Designing a minibinder against ATP synthase subunit delta

A binder for this site on ATP synthase subunit delta from Campylobacter jejuni faces a mixed surface. The target's helices expose phenylalanine, leucine and isoleucine side chains next to charged ones, so the problem is to cover the nonpolar groups while leaving each charge with water or a partner.

Target sequence: MENIIARRYAKAIASRADINDFYQNLCILNSAFVLPKFKNIIESNEIKKERKMEFLDSFFDIKNSSFQNFLRLLIENSRLECIPQIVKELERQKAFKENIFVGIVYSKEKLSQENLKDLEVKLNKKFDANIKLNNKISQDDSVKIELEELGYELSFSMKALQNKLNEYILKII

The starting design, a 71-residue helical minibinder: SEKILKRLLKAASFFAKDEEEAIEFALELFKKIPEVRDEFIKNNPEAKKYEGKDEGVEEIYKKLKKIYKKQ

A model of the two together, with the target as the first chain:
Amino acid sequence: MENIIARRYAKAIASRADINDFYQNLCILNSAFVLPKFKNIIESNEIKKERKMEFLDSFFDIKNSSFQNFLRLLIENSRLECIPQIVKELERQKAFKENIFVGIVYSKEKLSQENLKDLEVKLNKKFDANIKLNNKISQDDSVKIELEELGYELSFSMKALQNKLNEYILKII
Amino acid sequence: SEKILKRLLKAASFFAKDEEEAIEFALELFKKIPEVRDEFIKNNPEAKKYEGKDEGVEEIYKKLKKIYKKQ
Repeated sequence: MENIIARRYAKAIASRADINDFYQNLCILNSAFVLPKFKNIIESNEIKKERKMEFLDSFFDIKNSSFQNFLRLLIENSRLECIPQIVKELERQKAFKENIFVGIVYSKEKLSQENLKDLEVKLNKKFDANIKLNNKISQDDSVKIELEELGYELSFSMKALQNKLNEYILKII
Repeated sequence: SEKILKRLLKAASFFAKDEEEAIEFALELFKKIPEVRDEFIKNNPEAKKYEGKDEGVEEIYKKLKKIYKKQ
């Protein structure tokens, strides 16, 4: 649920020319969320919205009126607690805008760089993107590819990959 | 200069009941917000050698206490 809401807020600011300033300011606030006292202030129903705005504004020396208005929007909609997920979504959208996606390949043994590169090339064609695969070791005999940001997952046998059955694998992708 | 510490202390004091609570919260904000530490080191380069060390944390505590008493 918060992922959908956070994604909408991130999308609303994603086209802004000053998005890097928004991102940096949100990161400052996001870092404070691990502190119970900060979190209690943000989540309190007993603290007036104006006071929450004054508190958050005190973290910043240079006033950015557009960012201040964004904070007011979050406060009015009771969405300050979404800030950590908004930051995560902005990071994901930046990677998508640059057509760079990080995926994970789970395998029982470390794949050769040649096999990883071959997978990346074929996935890049399928998604018209620049996919970078990180290989992680698993106990499963199958090879599993997860592209979380693209909502894609595929499992296939290691033997199929080693025998250059790439055309078969790509038909399943 | 100590401008970033004054800003942290202002934020931490907003809902603090006393000096101890304000300084403790400001110190925790300093410890948890990388952008704050980077700004402090940029303006106080000698502090970089204490980054991540207990001696550095104690020095920040002392500076916060001094700033609070001047207000």

Nothing here is measured; all structures and outcomes are computed predictions. Each variant is made from, and compared with, the best design so far, called the working design.

1. The R7F+I33G+E35L variant is predicted to bind the target far worse. In the starting design, binder Arg7 lies against target Phe59, Phe60 and Asp61 and hydrogen-bonds to the backbone of Phe59, while binder Ile33 and Glu35 meet target Ile28. A phenyl ring cannot make that hydrogen bond, and glycine has no side chain to pack. Either loss may matter, but the variant has no reliable placement on the target from which to judge.

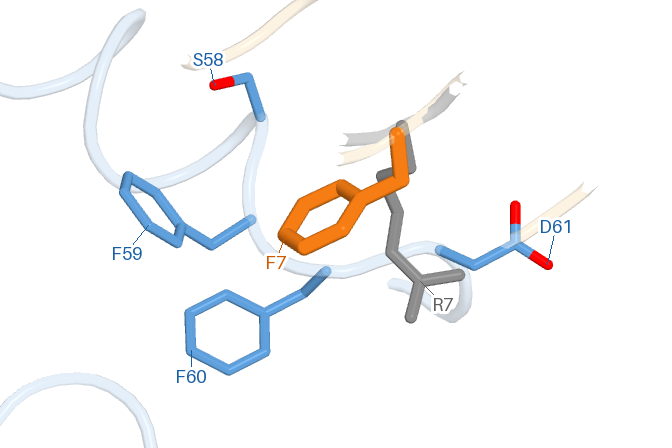
R7F overlaid on the working design's pose near target Phe59, Phe60 and Asp61, with the old side chain gray, the new one orange and target residues blue. Each close-up shows one of several predicted models, with close polar atoms joined by dashes; some don't hold up in repeat predictions, and the text doesn't count them.

2. Following K3R+F25D+I33W, the binder is expected to bind far less tightly. Binder Phe25, on helix 2, normally sits among target Lys37, Phe38, Ile41 and Phe55. Burying aspartate in this largely nonpolar patch is probably costly. No dependable complex emerges, however, and the changes to binder Lys3, which pairs with target Asp61, and to binder Ile33 may contribute.

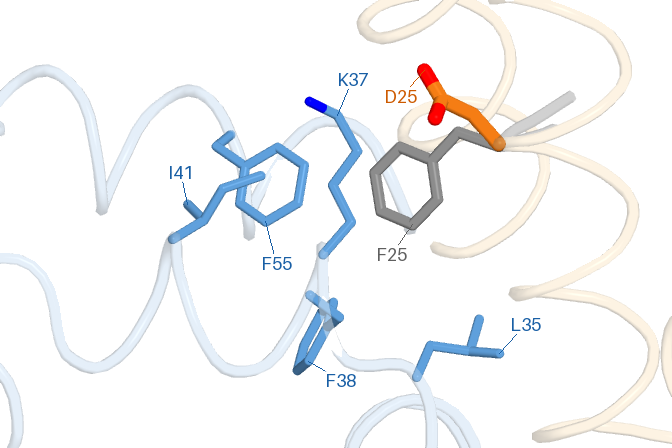
F25D overlaid on the working design's pose, with target Lys37, Phe38, Ile41 and Phe55.

3. The A11P+F15Q+E21Q variant, modelled with the target, is seemingly a much weaker binder. In the working design, Ala11 touches target Phe59, Glu21 forms a salt bridge with target Lys37, and the loop residue Phe15 nestles against target Ile41, Ile47, Arg51 and Phe55. The variant's position is uncertain, but trading both an aromatic ring and a charge for polar amides plausibly weakens the interface.

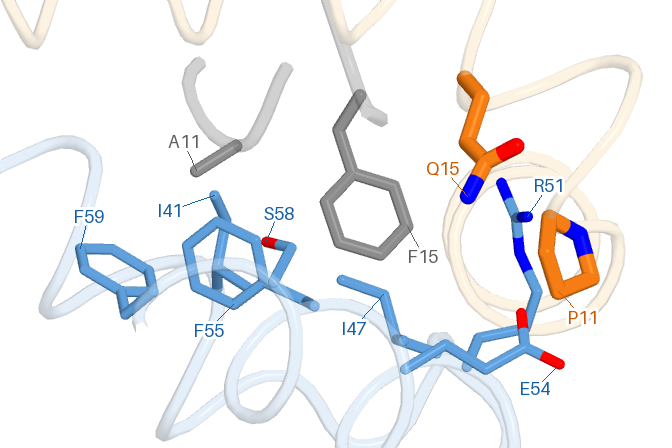
F15Q and A11P overlaid on the working design's pose, with target Ile41, Ile47, Phe55 and Phe59.

4. With F14R+E28F+K32F, the binder's predicted hold on the target loosens greatly. Binder Phe14 ordinarily rests on target Arg51, Glu54 and Phe55, while binder Glu28 and Lys32 both contact target Leu35. Two new rings beside a leucine might seem attractive, yet the combination yields no well-defined complex. They may be too bulky, or the new arginine may sit poorly beside target Arg51.

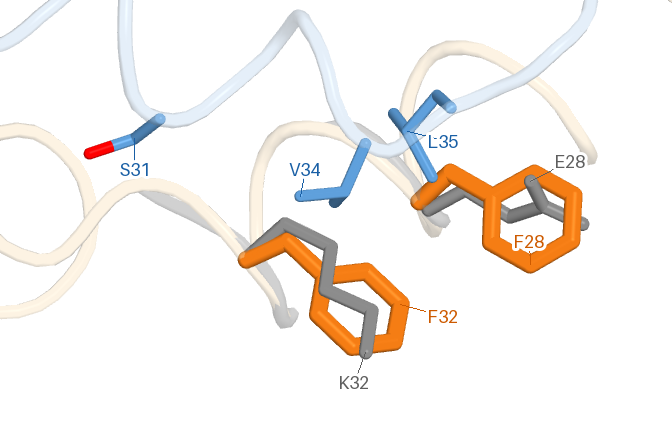
K32F and E28F overlaid on the working design's pose, with target Ser31, Val34 and Leu35.

5. The F14S+E28L+P34L variant is computed to bind far worse. Serine is probably too small and polar to replace the packing of binder Phe14. The other substitutions alter binder Glu28, beside target Leu35, and binder Pro34, which only grazes target Ser31 but may help start helix 3. The new contacts cannot be assigned, and the three effects remain entangled.

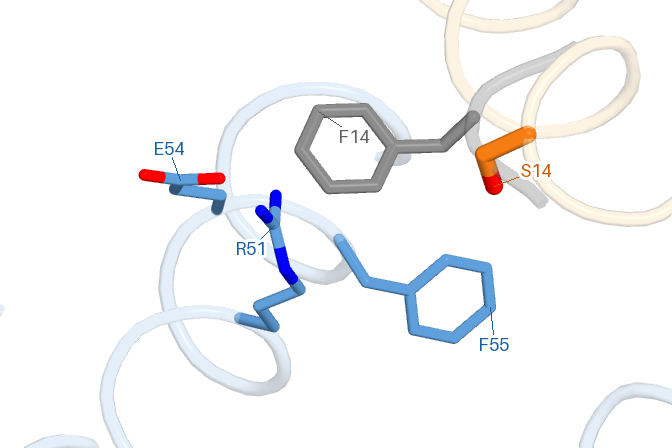
F14S beside target Arg51, Glu54 and Phe55.

6. Following A11G+F14I+I33V, the binder is predicted to bind less tightly. Binder Ile14 keeps the contacts with target Glu54 and Phe55 and makes a backbone hydrogen bond to target Arg51. However, binder Gly11 loses the alanine's contact with target Phe59, and binder Val33 meets target Ser31 and Ala32 but no longer Ile28. These losses may outweigh the gains, which include a hydrogen bond from binder Arg7 to the backbone of target Ser58.

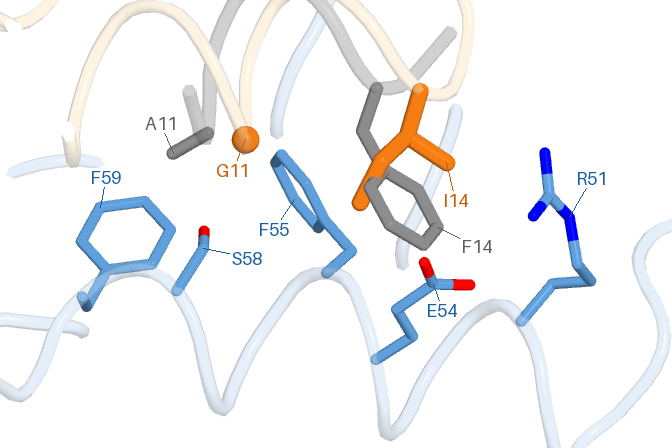
F14I and A11G beside target Arg51, Glu54, Phe55 and Phe59.

7. Modelled in complex, A11P+F14I+K32A appears to be a stronger binder, and it becomes the working design. Where alanine reaches only target Phe59, binder Pro11 covers target Phe55, Ser58 and Phe59. Binder Ile14 again makes its backbone hydrogen bond, and binder Ala32 keeps target Leu35 while giving up Val34. Binder Lys10 gains a salt bridge to target Asp61, as binder Arg7 loses its hydrogen bond to target Phe59 and its contact with Phe60. Proline often disrupts helices, but here its ring seems to fill useful space, which suggests that variant 3 suffers from its other substitutions. Still, none of the present three can be credited alone.

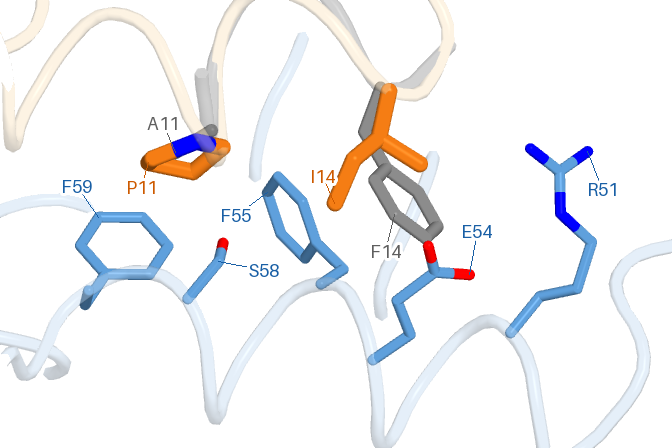
F14I and A11P beside target Arg51, Phe55, Ser58 and Phe59.

8. With D38E+A47L+I60V, the predicted hold is essentially unchanged. These binder positions, in helices 3, 4 and 5, make no lasting contact with the target before or after, which fits a neutral result. The substitutions are not carried forward.

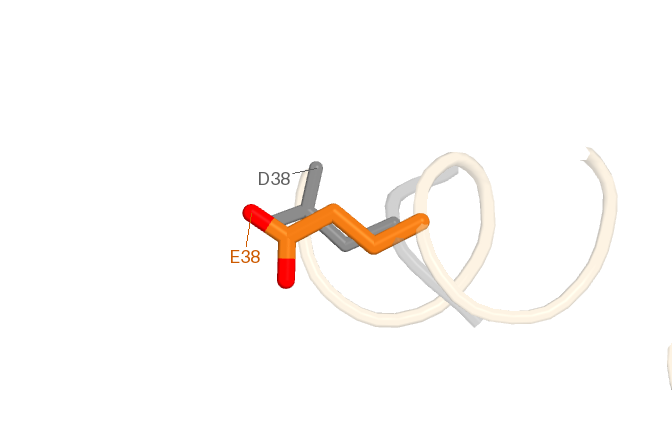
D38E, with no target residue near enough to be drawn.

9. The R7A+F15N+F25L variant is predicted to bind far worse. Alanine cannot keep the salt bridge that binder Arg7 now makes with target Asp61, and both binder rings that cover target Ile41 and Phe55 disappear. No trustworthy arrangement is found. Lost nonpolar packing is a likely cause, since asparagine is polar and leucine lacks a broad, flat face.

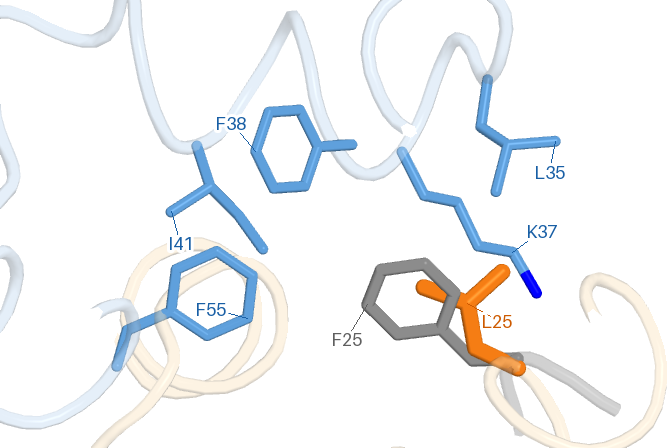
F25L overlaid on the working design's pose, with target Phe38, Ile41 and Phe55.

10. Following R7Q+K10Q+E35D, the binder is expected to bind about as tightly as the working design, which is retained. Both salt bridges to target Asp61 vanish, although binder Gln7 still rests against that residue. Binder Gln10 just brushes target Ser58, and binder Asp35 preserves the contact with target Ile28. The two charge pairs thus seem dispensable, perhaps because water competes well for them.

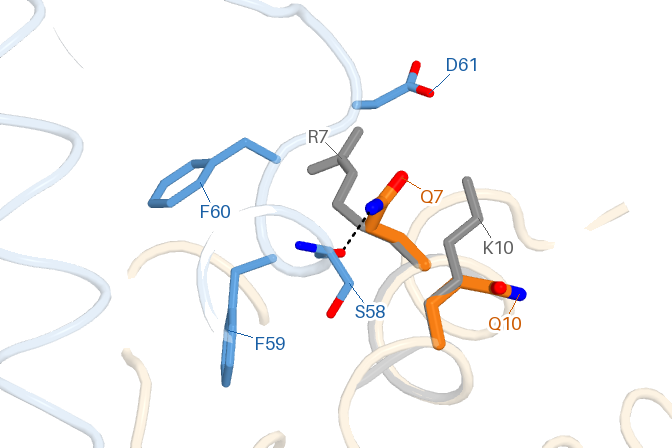
R7Q and K10Q beside target Ser58, Phe59 and Asp61.

11. The modelled P11G+L29K+P34D variant is seemingly a much weaker binder. In the working design, Leu29 spans target Leu35 and Phe59, and Pro11 also covers that phenylalanine. Glycine removes packing surface, lysine brings charge to a nonpolar contact, and aspartate adds another charge near target Ser31. Together these may explain why the variant finds no clear seat on the target.

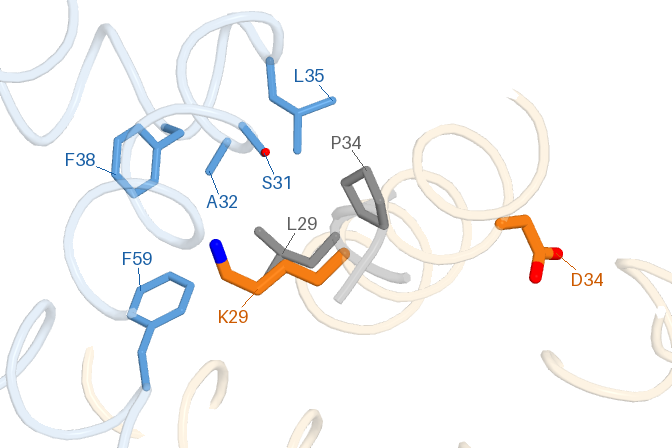
L29K and P34D overlaid on the working design's pose, with target Ser31, Leu35 and Phe59.

12. With R7N+F25I+P34L, the computed hold loosens sharply, leaving no reliable complex. Variant 10 suggests that the salt bridge of binder Arg7 can be spared, so suspicion falls on the other two substitutions. Isoleucine is hydrophobic, but may not match the reach of binder Phe25 across target Phe38, Ile41 and Phe55. P34L also occurs in variant 5 and cannot be excluded.

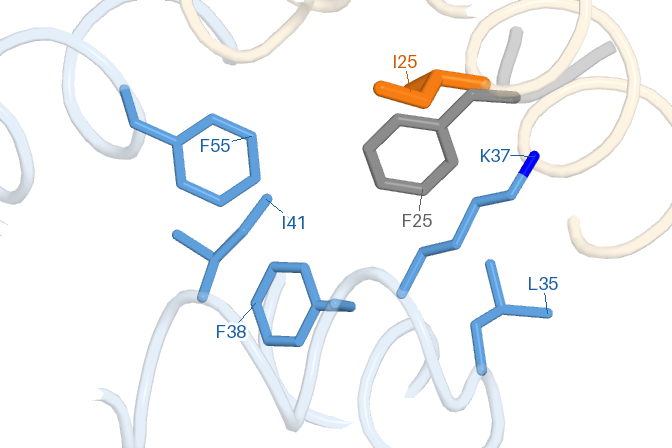
F25I overlaid on the working design's pose, with target Phe38, Ile41 and Phe55.

13. The V36A+V57A+E59K variant is predicted to bind better and becomes the working design. Binder position 36 lies in helix 3 and positions 57 and 59 in helix 5, and none steadily touches the target in either form. The contacts do not explain the gain; an effect on the binder's own fold is possible.

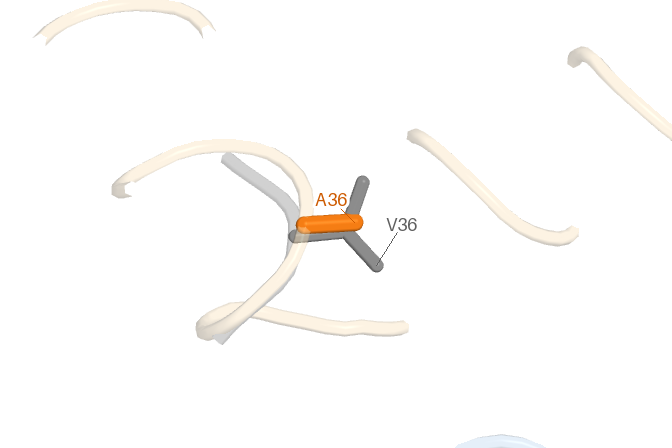
V36A, with no target residue near enough to be drawn.

14. Following E24S+A32E+I33V, the binder is expected to bind less tightly. Binder Ser24 now skims target Lys37, binder Glu32 adds target Val34 to its contact with Leu35, and binder Val33 retains target Ile28 and Ser31. These local changes offer little explanation. Elsewhere, binder Phe25 loses touch with target Ile41, which may signal a poorer fit.

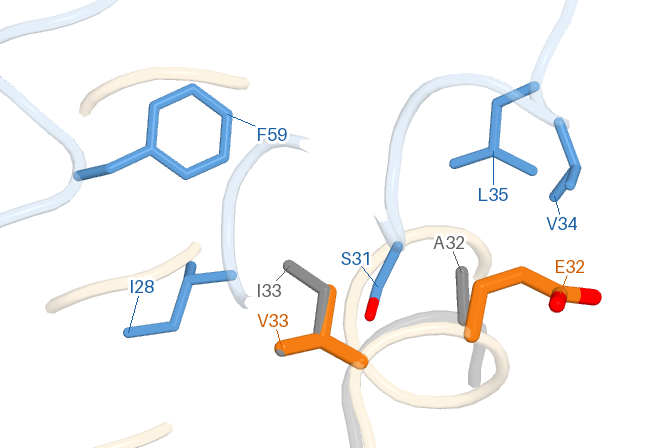
I33V and A32E beside target Ile28, Ser31, Val34 and Leu35.

15. Modelled with the target, R7Y+F15Y+E35T appears to be a far weaker binder. Binder Tyr7 replaces the salt bridge to target Asp61 with a hydrogen bond, and binder Thr35 scarcely reaches target Ile28. Binder Tyr15 keeps target Ile41, Ile47 and Phe55 but loses Arg51. Also lost are the binder's Lys10 salt bridge, its Ile14 backbone hydrogen bond and its Phe25 contact with target Ile41. The added hydroxyl at position 15 may unsettle the packing, although its effect is not isolated.

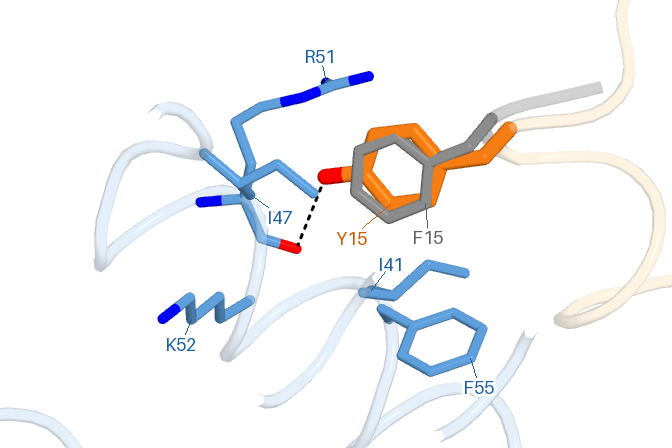
F15Y beside target Ile41, Ile47, Arg51 and Phe55.

The best design overall is variant 13, which differs from the start by A11P+F14I+K32A+V36A+V57A+E59K.

Final sequence: SEKILKRLLKPASIFAKDEEEAIEFALELFKAIPEARDEFIKNNPEAKKYEGKDEGAEKIYKKLKKIYKKQ

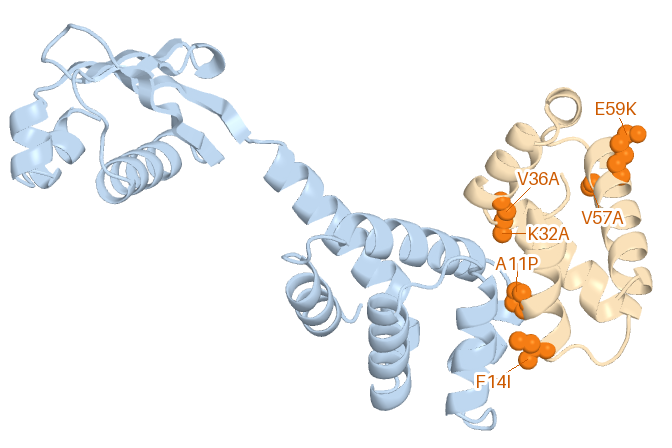
The final complex, with the target pale blue, the binder pale orange and side chains that differ from the start as orange spheres.

The predictions favor a binder that covers the target's nonpolar patch with closely fitting side chains. Binder Phe15 and Phe25 share target Ile41 and Phe55, and binder Leu29 joins target Leu35 to Phe59. Around them, the favored combination in the binder is compact Pro11, branched Ile14 and small Ala32, with Ile33 against target Ile28 and Ser31. Binder positions 7 and 10, near target Asp61, accept neutral glutamine about as well as basic residues.

The predictions disfavor variants that replace either central phenylalanine, even with another hydrophobic or aromatic residue. They also disfavor those with charge at binder position 25 or 29, glycine at 11, serine or arginine at 14, or a replacement for Ile33. Because every variant combines substitutions, each of these preferences is an inference.